# Nanobody substitutions against the flagellar secretion chaperone FliS

Target, bacterial FliS: MYKNSAASNYTTTSVSTADQGRLILICYDVAIKSCTMAKEFVQQKKHVERSKSLYKAQDAVTELMVALNMNKGGVIAKRLYSLYDYFNWRLSEANIKQDTRMIDEVLLHLKSLREAWVIAIDKVKKEKFDQAAPVQTLSFGLVG

Starting nanobody, numbered sequentially rather than by an antibody scheme: EVQLVESGGGLVQAGGSLRLSCVASGIILSDFFMAWYRQPPGNERDWVATIILGLELYADSVKGRFTVSRDNAKNTLYLQMNSLEPEDTATYYCWDPDNKIWGQGTLVTVSS

Co-folded model of the target and the binder:
């Protein structure tokens, strides 16, 4: 009797350690903060600051893409890669069009995905404490 | 062969309701991410609603009036649109990022 959640299963297969999970959440936080700042700069008509903030958001999303293990992640890694690639494209469009609605679209999706990763990271912590050992195939800052 | 087909559009008066369908063929609709977009005449494509990881997200302009849902048995994504306004006039598309495909679109016209 399992309450099967595609979201829960999807995220838990991508995280195996608390340190790697923390790095994932840091990248999400950078992207979210940078998008929030970019919206303000659009409204203030601060073009250089807008572009810098959107590039920083895109860099954080790119870090998430690079960290994906396409060989071990299977369909889940491909789906995340495609979605992150779309976010980066959409942020480029937002920069060109100076359109806060496009930024909001990406921002809302990033917040929702972050919540899913928090759940997955908590599961990994609980399973590691109970000596279950799901293995993370992704790594930020430790790919070396 | 692999395609998304929207239907259910049409002419409706302000305050009315429509239900759009997006049927996938050649693929199974993703449980991960499916979205509705709309393109008003002469404008860029706007995000409307997403079903992602079992959650529903809505653009501010449609929140409370539109509901996205899916029926896995029918391989179909739905958009229930209530309290329609003339500003909702657009061609509505569903989008599947996994396969990088858009549907053909269905025109919704809301008259005042």
């Amino acid at each position: 009797m399992y309450k099967n959640s595609a979201a829960s299963n999807y995220t838990t297969t991508s995280v195996s350690t608390a340190d790697q999970g923390r790095l994932i959440l840091i990248c999400y936080d950078v992207a979210i903060k940078s998008c929030t700042m970019a919206k303000e700069f659009v409204q203030q008509k601060k073009h250089v600051e807008r572009s810098k903030s959107l590039y920083k958001a895109q860099d954080a999303v790119t870090e998430l893409m690079v960290a994906l293990n396409m060989n071990k992640g299977g369909v889940i890694a491909k789906r995340l890669y495609s979605l992150y690639d779309y976010f980066n494209w959409r942020l480029s469009e937002a920069n060109i069009k100076q359109d806060t609605r496009m930024i909001d679209e990406v921002l809302l999706h990033l917040k929702s995905l972050r919540e899913a990763w928090v759940i997955a990271i908590d599961k990994v912590k609980k399973e590691k404490f109970d000596q279950a050992a799901p293995v993370q195939t992704l790594s930020f800052g430790l790919v070396g | 062969e692999v395609q998304l087909v929207e239907s259910g559009g049409g002419l409706v008066q302000a305050g009315g309701s429509l239900r759009l369908s997006c049927v996938a063929s050649g693929i199974i609709l993703s449980d991960f991410f499916m979205a509705w977009y709309r393109q008003p005449p002469g404008n860029e494509r706007d995000w409307v609603a997403t079903i992602i990881l079992g959650l529903e997200l809505y653009a501010d302009s449609v929140k409370g009036r539109f509901t996205v849902s899916r029926d896995n048995a029918k391989n179909t994504l739905y958009l229930q649109m209530n309290s329609l306004e003339p500003e909702d006039t657009a061609t509505y598309y569903c989008w599947d990022p996994d396969n990088k495909i858009w549907g053909q679109g269905t025109l919704v016209t809301v008259s005042s």

Every structure and binding effect here comes from computation, not experiment.

## 1. p.Thr50Tyr

The binder's Thr50, in CDR2, hydrogen-bonds to and rests against target His109. Is p.Thr50Tyr predicted to make the nanobody a weaker binder?

Yes, weaker, and the starting design remains the incumbent. The mutant cannot be placed reliably on FliS, so its contacts are unknown. A tyrosine ring may be too bulky for a spot that threonine fits.

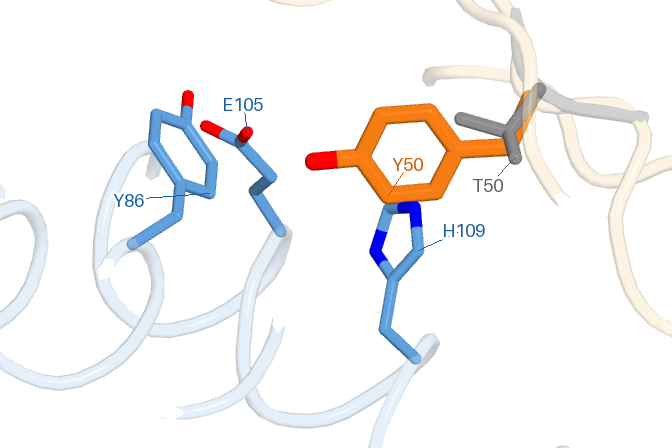
p.Thr50Tyr laid onto the earlier pose near target Tyr86, Glu105 and His109, with the old side chain gray, the new one orange and target residues blue. Here and below, any dashes link polar atoms that lie close in one sampled model; the text goes by what most predictions agree on, which may be fewer bonds.

## 2. p.Phe32Asp

In CDR1, Phe32 lies against target Arg79, Leu80 and Leu83. Does p.Phe32Asp strengthen the modelled hold on FliS?

No, predicted binding gets weaker, and no dependable pose emerges. Aspartate might pair with the arginine, but burying its charge against two leucines probably costs more.

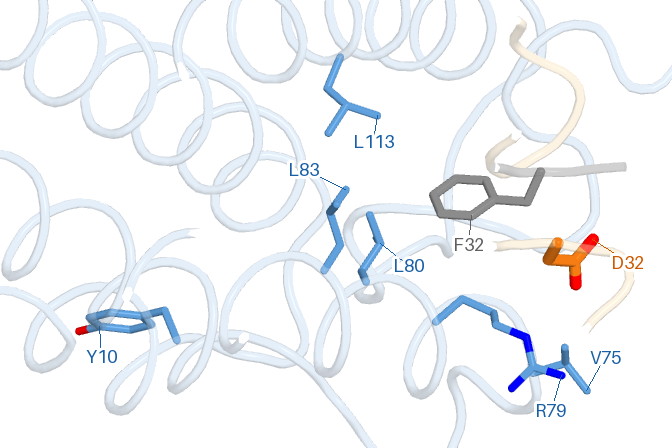
p.Phe32Asp with target Arg79, Leu80 and Leu83.

## 3. p.Leu53His

Leu53, in CDR2, only grazes target Leu113. Is the nanobody expected to bind worse than the incumbent after p.Leu53His?

No, about the same, so the incumbent stays. Histidine brushes the target's last residues, Leu142 to Gly144, and a few contacts shift elsewhere. One marginal contact seems to replace another.

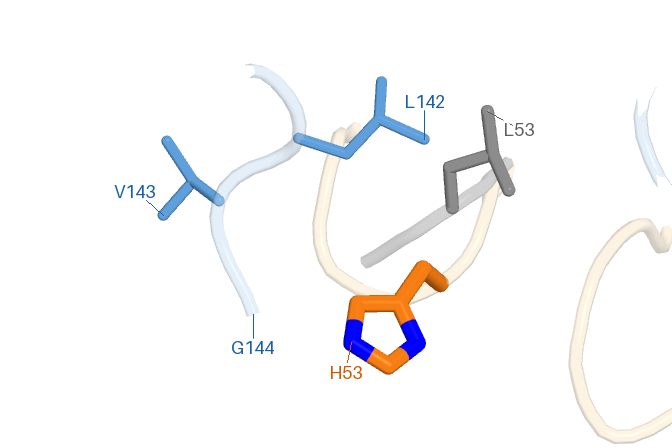
p.Leu53His with target Leu142, Val143 and Gly144, the old binder laid onto the new pose.

## 4. p.Ile52Leu

Ile52, also in CDR2, sits against target Leu113. What happens to predicted binding if we go with p.Ile52Leu?

It improves greatly, and this mutant becomes the incumbent. Leucine touches the same Leu113, so the contacts do not explain the gain. Branching one carbon farther from the backbone may let it fit more comfortably.

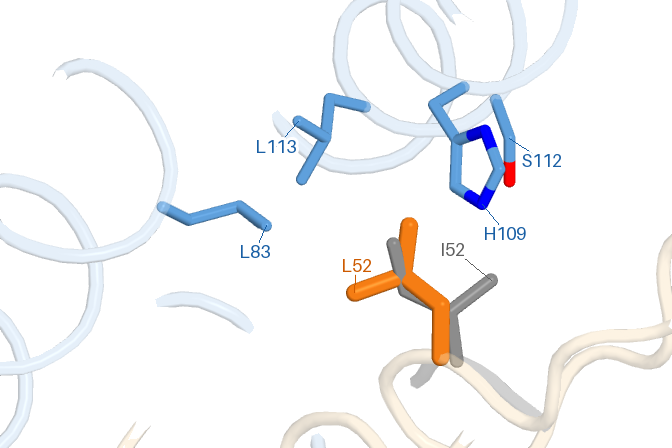
p.Ile52Leu with target Leu83, His109, Ser112 and Leu113.

## 5. p.Phe32Asp

In the new incumbent, Phe32 touches target Ile76 as well as Arg79, Leu80 and Leu83. Does p.Phe32Asp weaken computed binding in this background?

Yes, by a wide margin, and again the pose is uncertain. Both results suggest that this largely oily patch needs a nonpolar partner.

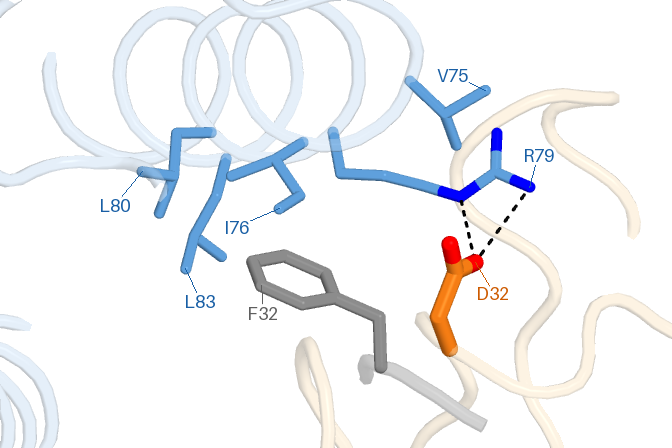
p.Phe32Asp with target Ile76, Arg79, Leu80 and Leu83.

## 6. p.Leu53Val

The binder's Leu53 now rests on Phe140 and Leu142 in the target's tail. Is p.Leu53Val predicted to tighten the nanobody's grip?

No, it gets much weaker. Valine keeps no consistent target contact, and neighbouring Leu52 loses target Leu113, although binder Leu55 settles against target Ser112. Branching next to the backbone may disturb the loop.

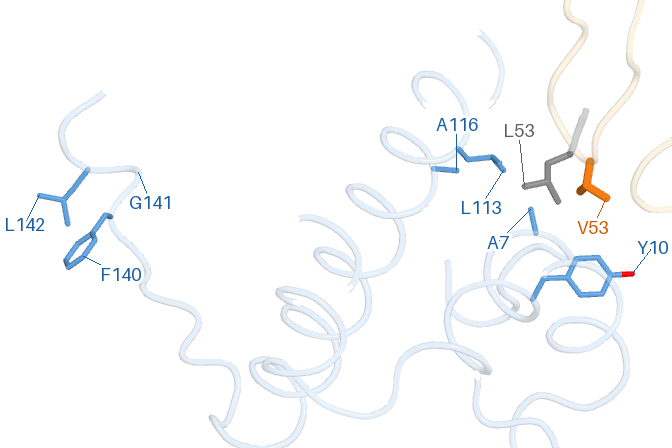
p.Leu53Val with target Leu113, Phe140 and Leu142.

## 7. p.Asp31Trp

Asp31, in CDR1, forms a salt bridge with target Arg79. Is the p.Asp31Trp mutant a worse binder than the incumbent in the model?

Yes, far worse, with no trustworthy pose. Tryptophan removes the negative charge and adds considerable bulk, and either could be responsible.

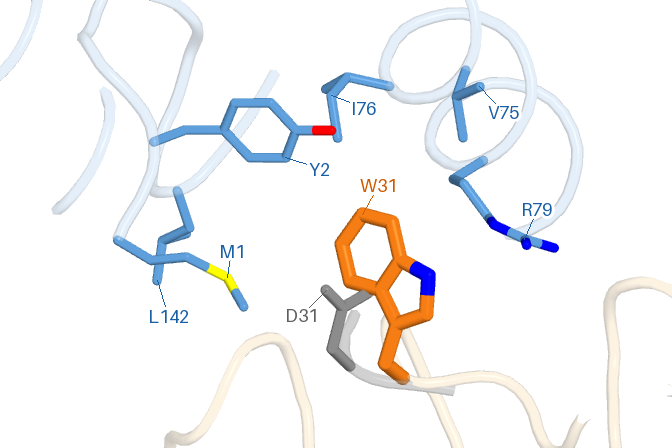
p.Asp31Trp with target Val75, Ile76 and Arg79.

## 8. p.Pro97Leu

Pro97, in CDR3, makes only slight contact with target Ser82. How does predicted binding respond to p.Pro97Leu?

It improves, and the incumbent now carries Leu52 and Leu97. The new leucine packs against target Ser82 and Leu83, probably covering nonpolar helix surface that proline cannot reach.

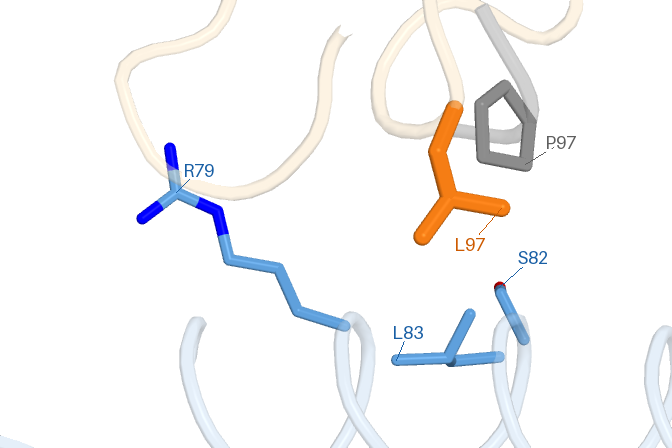
p.Pro97Leu with target Arg79, Ser82 and Leu83.

## 9. p.Leu53Asn

Here the binder's Leu53 leans on target Phe140. Should we expect p.Leu53Asn to make a weaker binder?

No, predicted binding is essentially unchanged, and leucine stays. Asparagine and binder Leu52 both meet target Leu142, which also forms a backbone-to-backbone hydrogen bond with binder Gly54. The backbone hydrogen bond between binder Arg45 and target Arg90 disappears. With histidine and asparagine tolerated, valine's problem looks like shape rather than lost hydrophobicity.

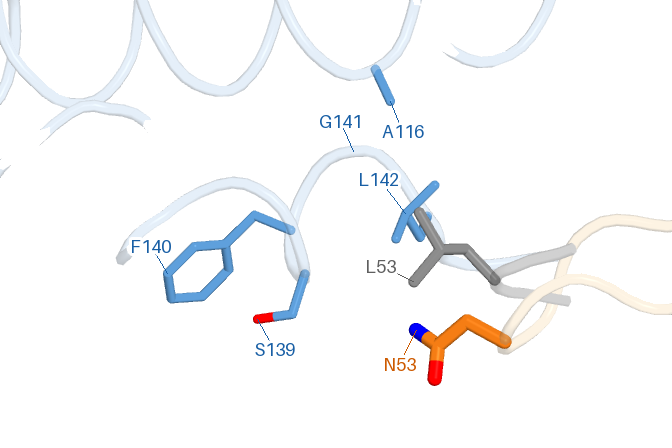
p.Leu53Asn with target Phe140, Gly141 and Leu142.

## 10. p.Leu55Ile

Leu55, in CDR2, just skims target Ser112. Does p.Leu55Ile strengthen the computed interaction?

No, it gets much weaker. Isoleucine skims Ser112 too, but the hydrogen bonds from binder Thr50 to target His109 and binder Arg45 to target Arg90 are lost. Its branching near the backbone may shift CDR2, though the local contact explains little.

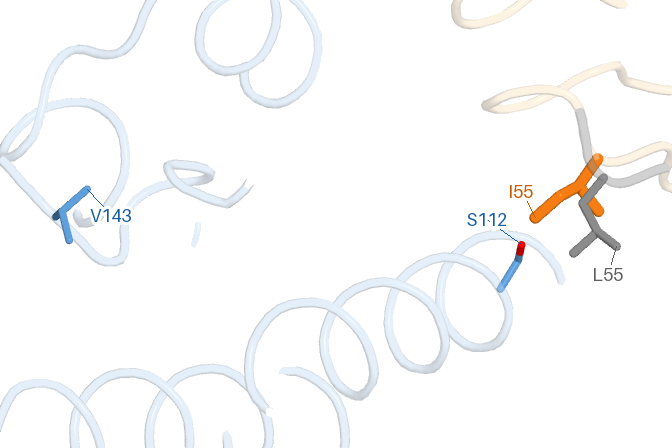
p.Leu55Ile with target Ser112 and Val143.

## 11. p.Leu97Gly

The binder's Leu97 covers target Ser82 and Leu83. Is p.Leu97Gly predicted to leave the nanobody behind the incumbent?

Yes, far behind. Glycine makes no lasting target contact, and binder Phe33 loses target His109. Removing the side chain probably leaves a gap and loosens CDR3, consistent with leucine's earlier advantage over proline.

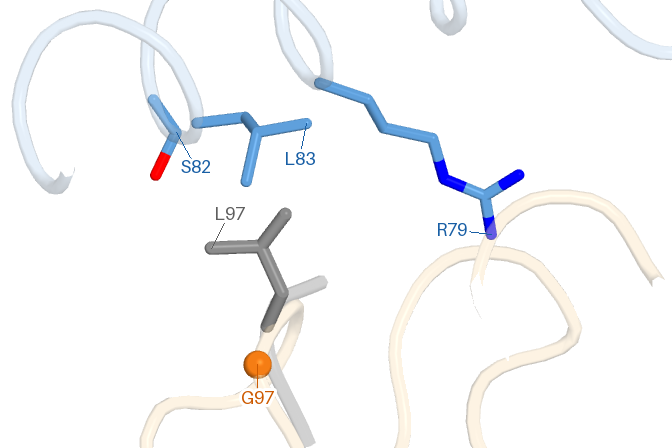
p.Leu97Gly with target Arg79, Ser82 and Leu83.

## 12. p.Phe32Trp

The binder's Phe32 spans target Ile76, Arg79, Leu80 and Leu83. What happens to modelled binding with p.Phe32Trp?

It gets weaker. Tryptophan keeps three of those partners but loses Ile76, and the binder's Arg45 no longer bonds to target Arg90. The patch appears to select for shape as well as nonpolar character.

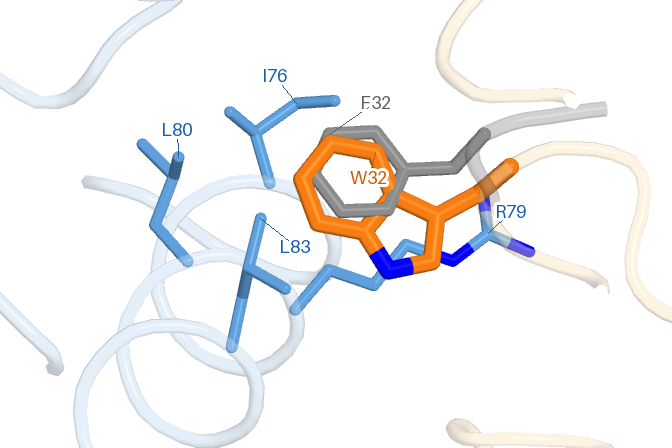
p.Phe32Trp with target Ile76, Arg79, Leu80 and Leu83.

## 13. p.Leu57Asp

Leu57, in CDR2, lies across target Leu108, His109 and Ser112. Does p.Leu57Asp make this a weaker predicted binder?

Yes, weaker. Aspartate still touches Leu108 and His109 and hydrogen-bonds to Ser112, while binder Leu97 loses target Ser82. The new bond probably cannot repay the cost of partly burying a charge.

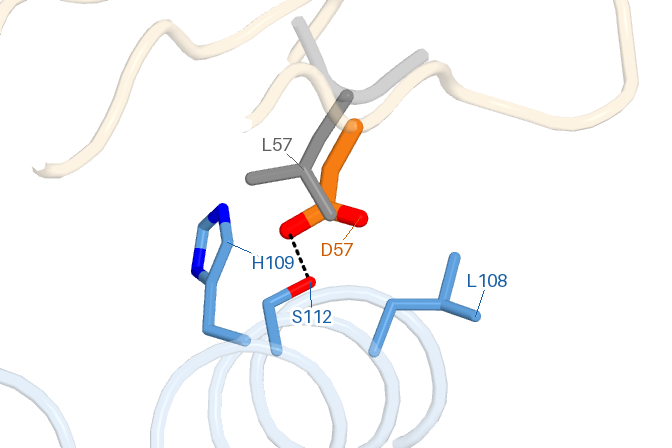
p.Leu57Asp with target Leu108, His109 and Ser112.

## 14. p.Leu55Lys

The binder's Leu55 has only its glancing contact with target Ser112. Is p.Leu55Lys expected to strengthen the hold on FliS?

Yes, predicted binding strengthens, and Lys55 joins Leu52 and Leu97 in the incumbent. Lysine forms a salt bridge with target Glu115, which seems to outweigh binder Phe33 losing target His109. A long, flexible, positive side chain puts an underused position to work.

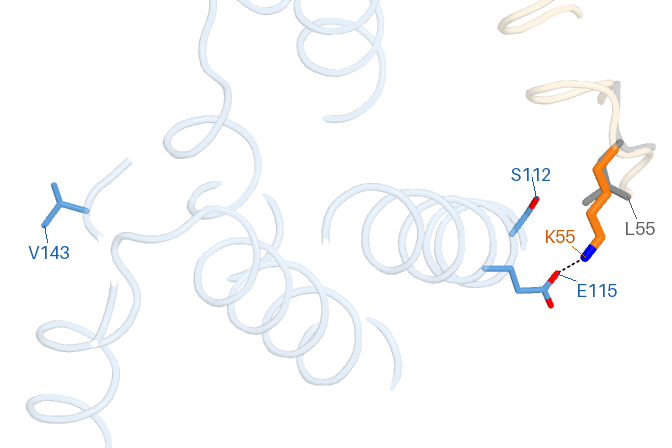
p.Leu55Lys with target Ser112, Glu115 and Val143.

## 15. p.Leu57Val

The binder's Leu57 now contacts target His109 and Ser112. Does the nanobody bind worse than the incumbent after p.Leu57Val, by prediction?

No, about the same, and leucine is kept. Valine rests on target Leu108 instead, and binder Phe33 regains target His109. A smaller nonpolar side chain apparently serves equally well.

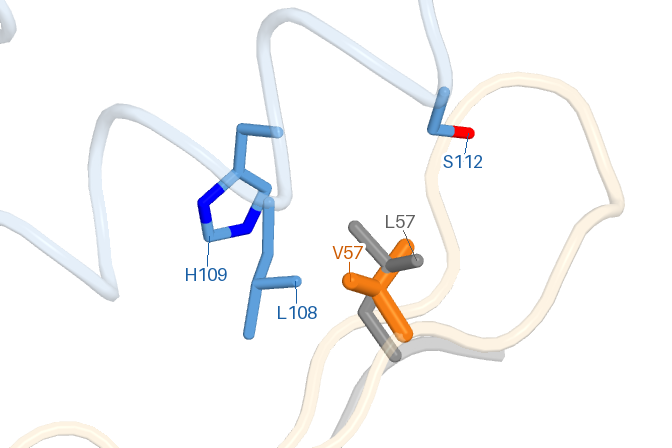
p.Leu57Val with target Leu108, His109 and Ser112.

## 16. p.Ser30Thr

Ser30, in CDR1, hydrogen-bonds to target Arg79. What does p.Ser30Thr do to computed binding?

Very little, so serine stays. Threonine lies against Arg79 instead of hydrogen-bonding to it, which seems an even trade.

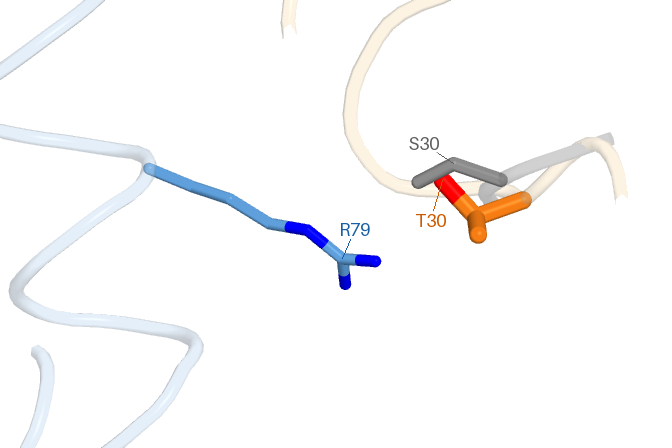
p.Ser30Thr with target Arg79.

## 17. p.Lys55Arg

The binder's Lys55 pairs with target Glu115. Is p.Lys55Arg predicted to weaken binding?

No, it is roughly unchanged, and lysine remains. Arginine makes the same salt bridge, suggesting that positive charge and reach matter more than the particular end group.

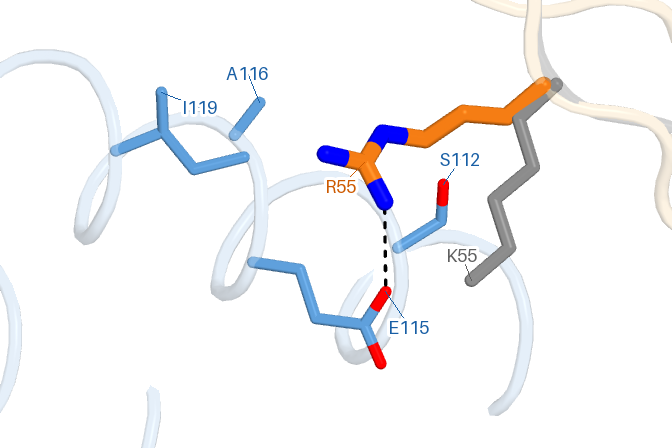
p.Lys55Arg with target Ser112, Glu115, Ala116 and Ile119.

## 18. p.Leu57Glu

The binder's Leu57 still rests on target His109 and Ser112. Does p.Leu57Glu strengthen the modelled grip?

No, it gets weaker. Glutamate touches target Leu108 and hydrogen-bonds to His109 and Ser112, but binder Thr50 loses its own bond to His109. As with aspartate, a partly buried negative charge probably costs more than the new bonds return.

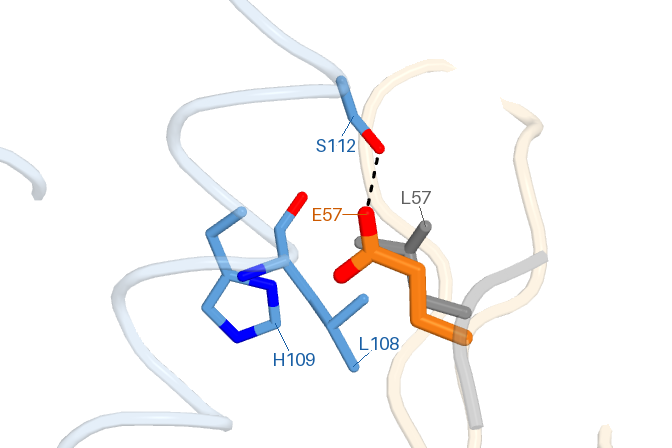
p.Leu57Glu with target Leu108, His109 and Ser112.

## What FliS wants from a binder

The best design carries p.Ile52Leu, p.Pro97Leu and p.Leu55Lys. It is predicted to bind far better than the start, with a confidently modelled interface.

Final sequence: EVQLVESGGGLVQAGGSLRLSCVASGIILSDFFMAWYRQPPGNERDWVATILLGKELYADSVKGRFTVSRDNAKNTLYLQMNSLEPEDTATYYCWDLDNKIWGQGTLVTVSS

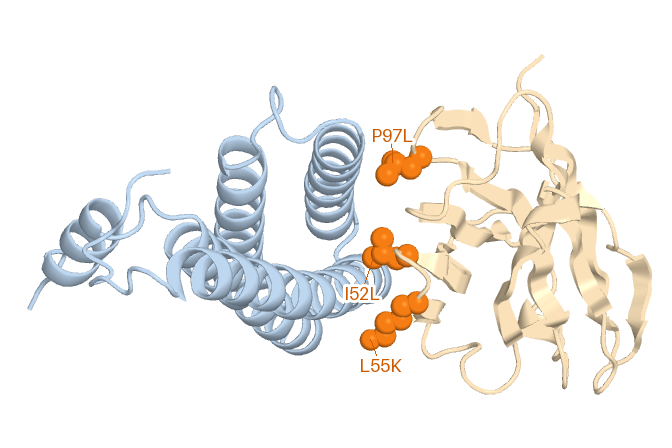
The final complex, with the target pale blue, the binder pale orange and side chains that differ from the start as orange spheres.

The predictions favor well-fitted nonpolar side chains against the FliS helices: Phe32 on target Ile76, Arg79, Leu80 and Leu83, Leu97 on target Ser82 and Leu83, and Leu52 on target Leu113. Binder position 57 takes leucine or valine, and small, polar Thr50 suits target His109.

Around this core they favor complementary charges, with lysine or arginine at binder position 55 for target Glu115, and binder Asp31 and Asp98 retained near target Arg79. The framework also contributes, though no mutant tests it. Its Tyr37 hydrogen-bonds to target Tyr86 and Glu105, Trp47 covers target Glu105, Leu108 and His109, and Glu44 and Asp46 pair with target Lys97 and Arg101, respectively.

On the binder, the predictions disfavor acidic residues at 32 and 57, larger rings at 31, 32 and 50, and glycine at 97. At 52, 53 and 55, leucine fares much better than the isoleucine or valine compared with it, so even a conservative substitution in CDR2 deserves care.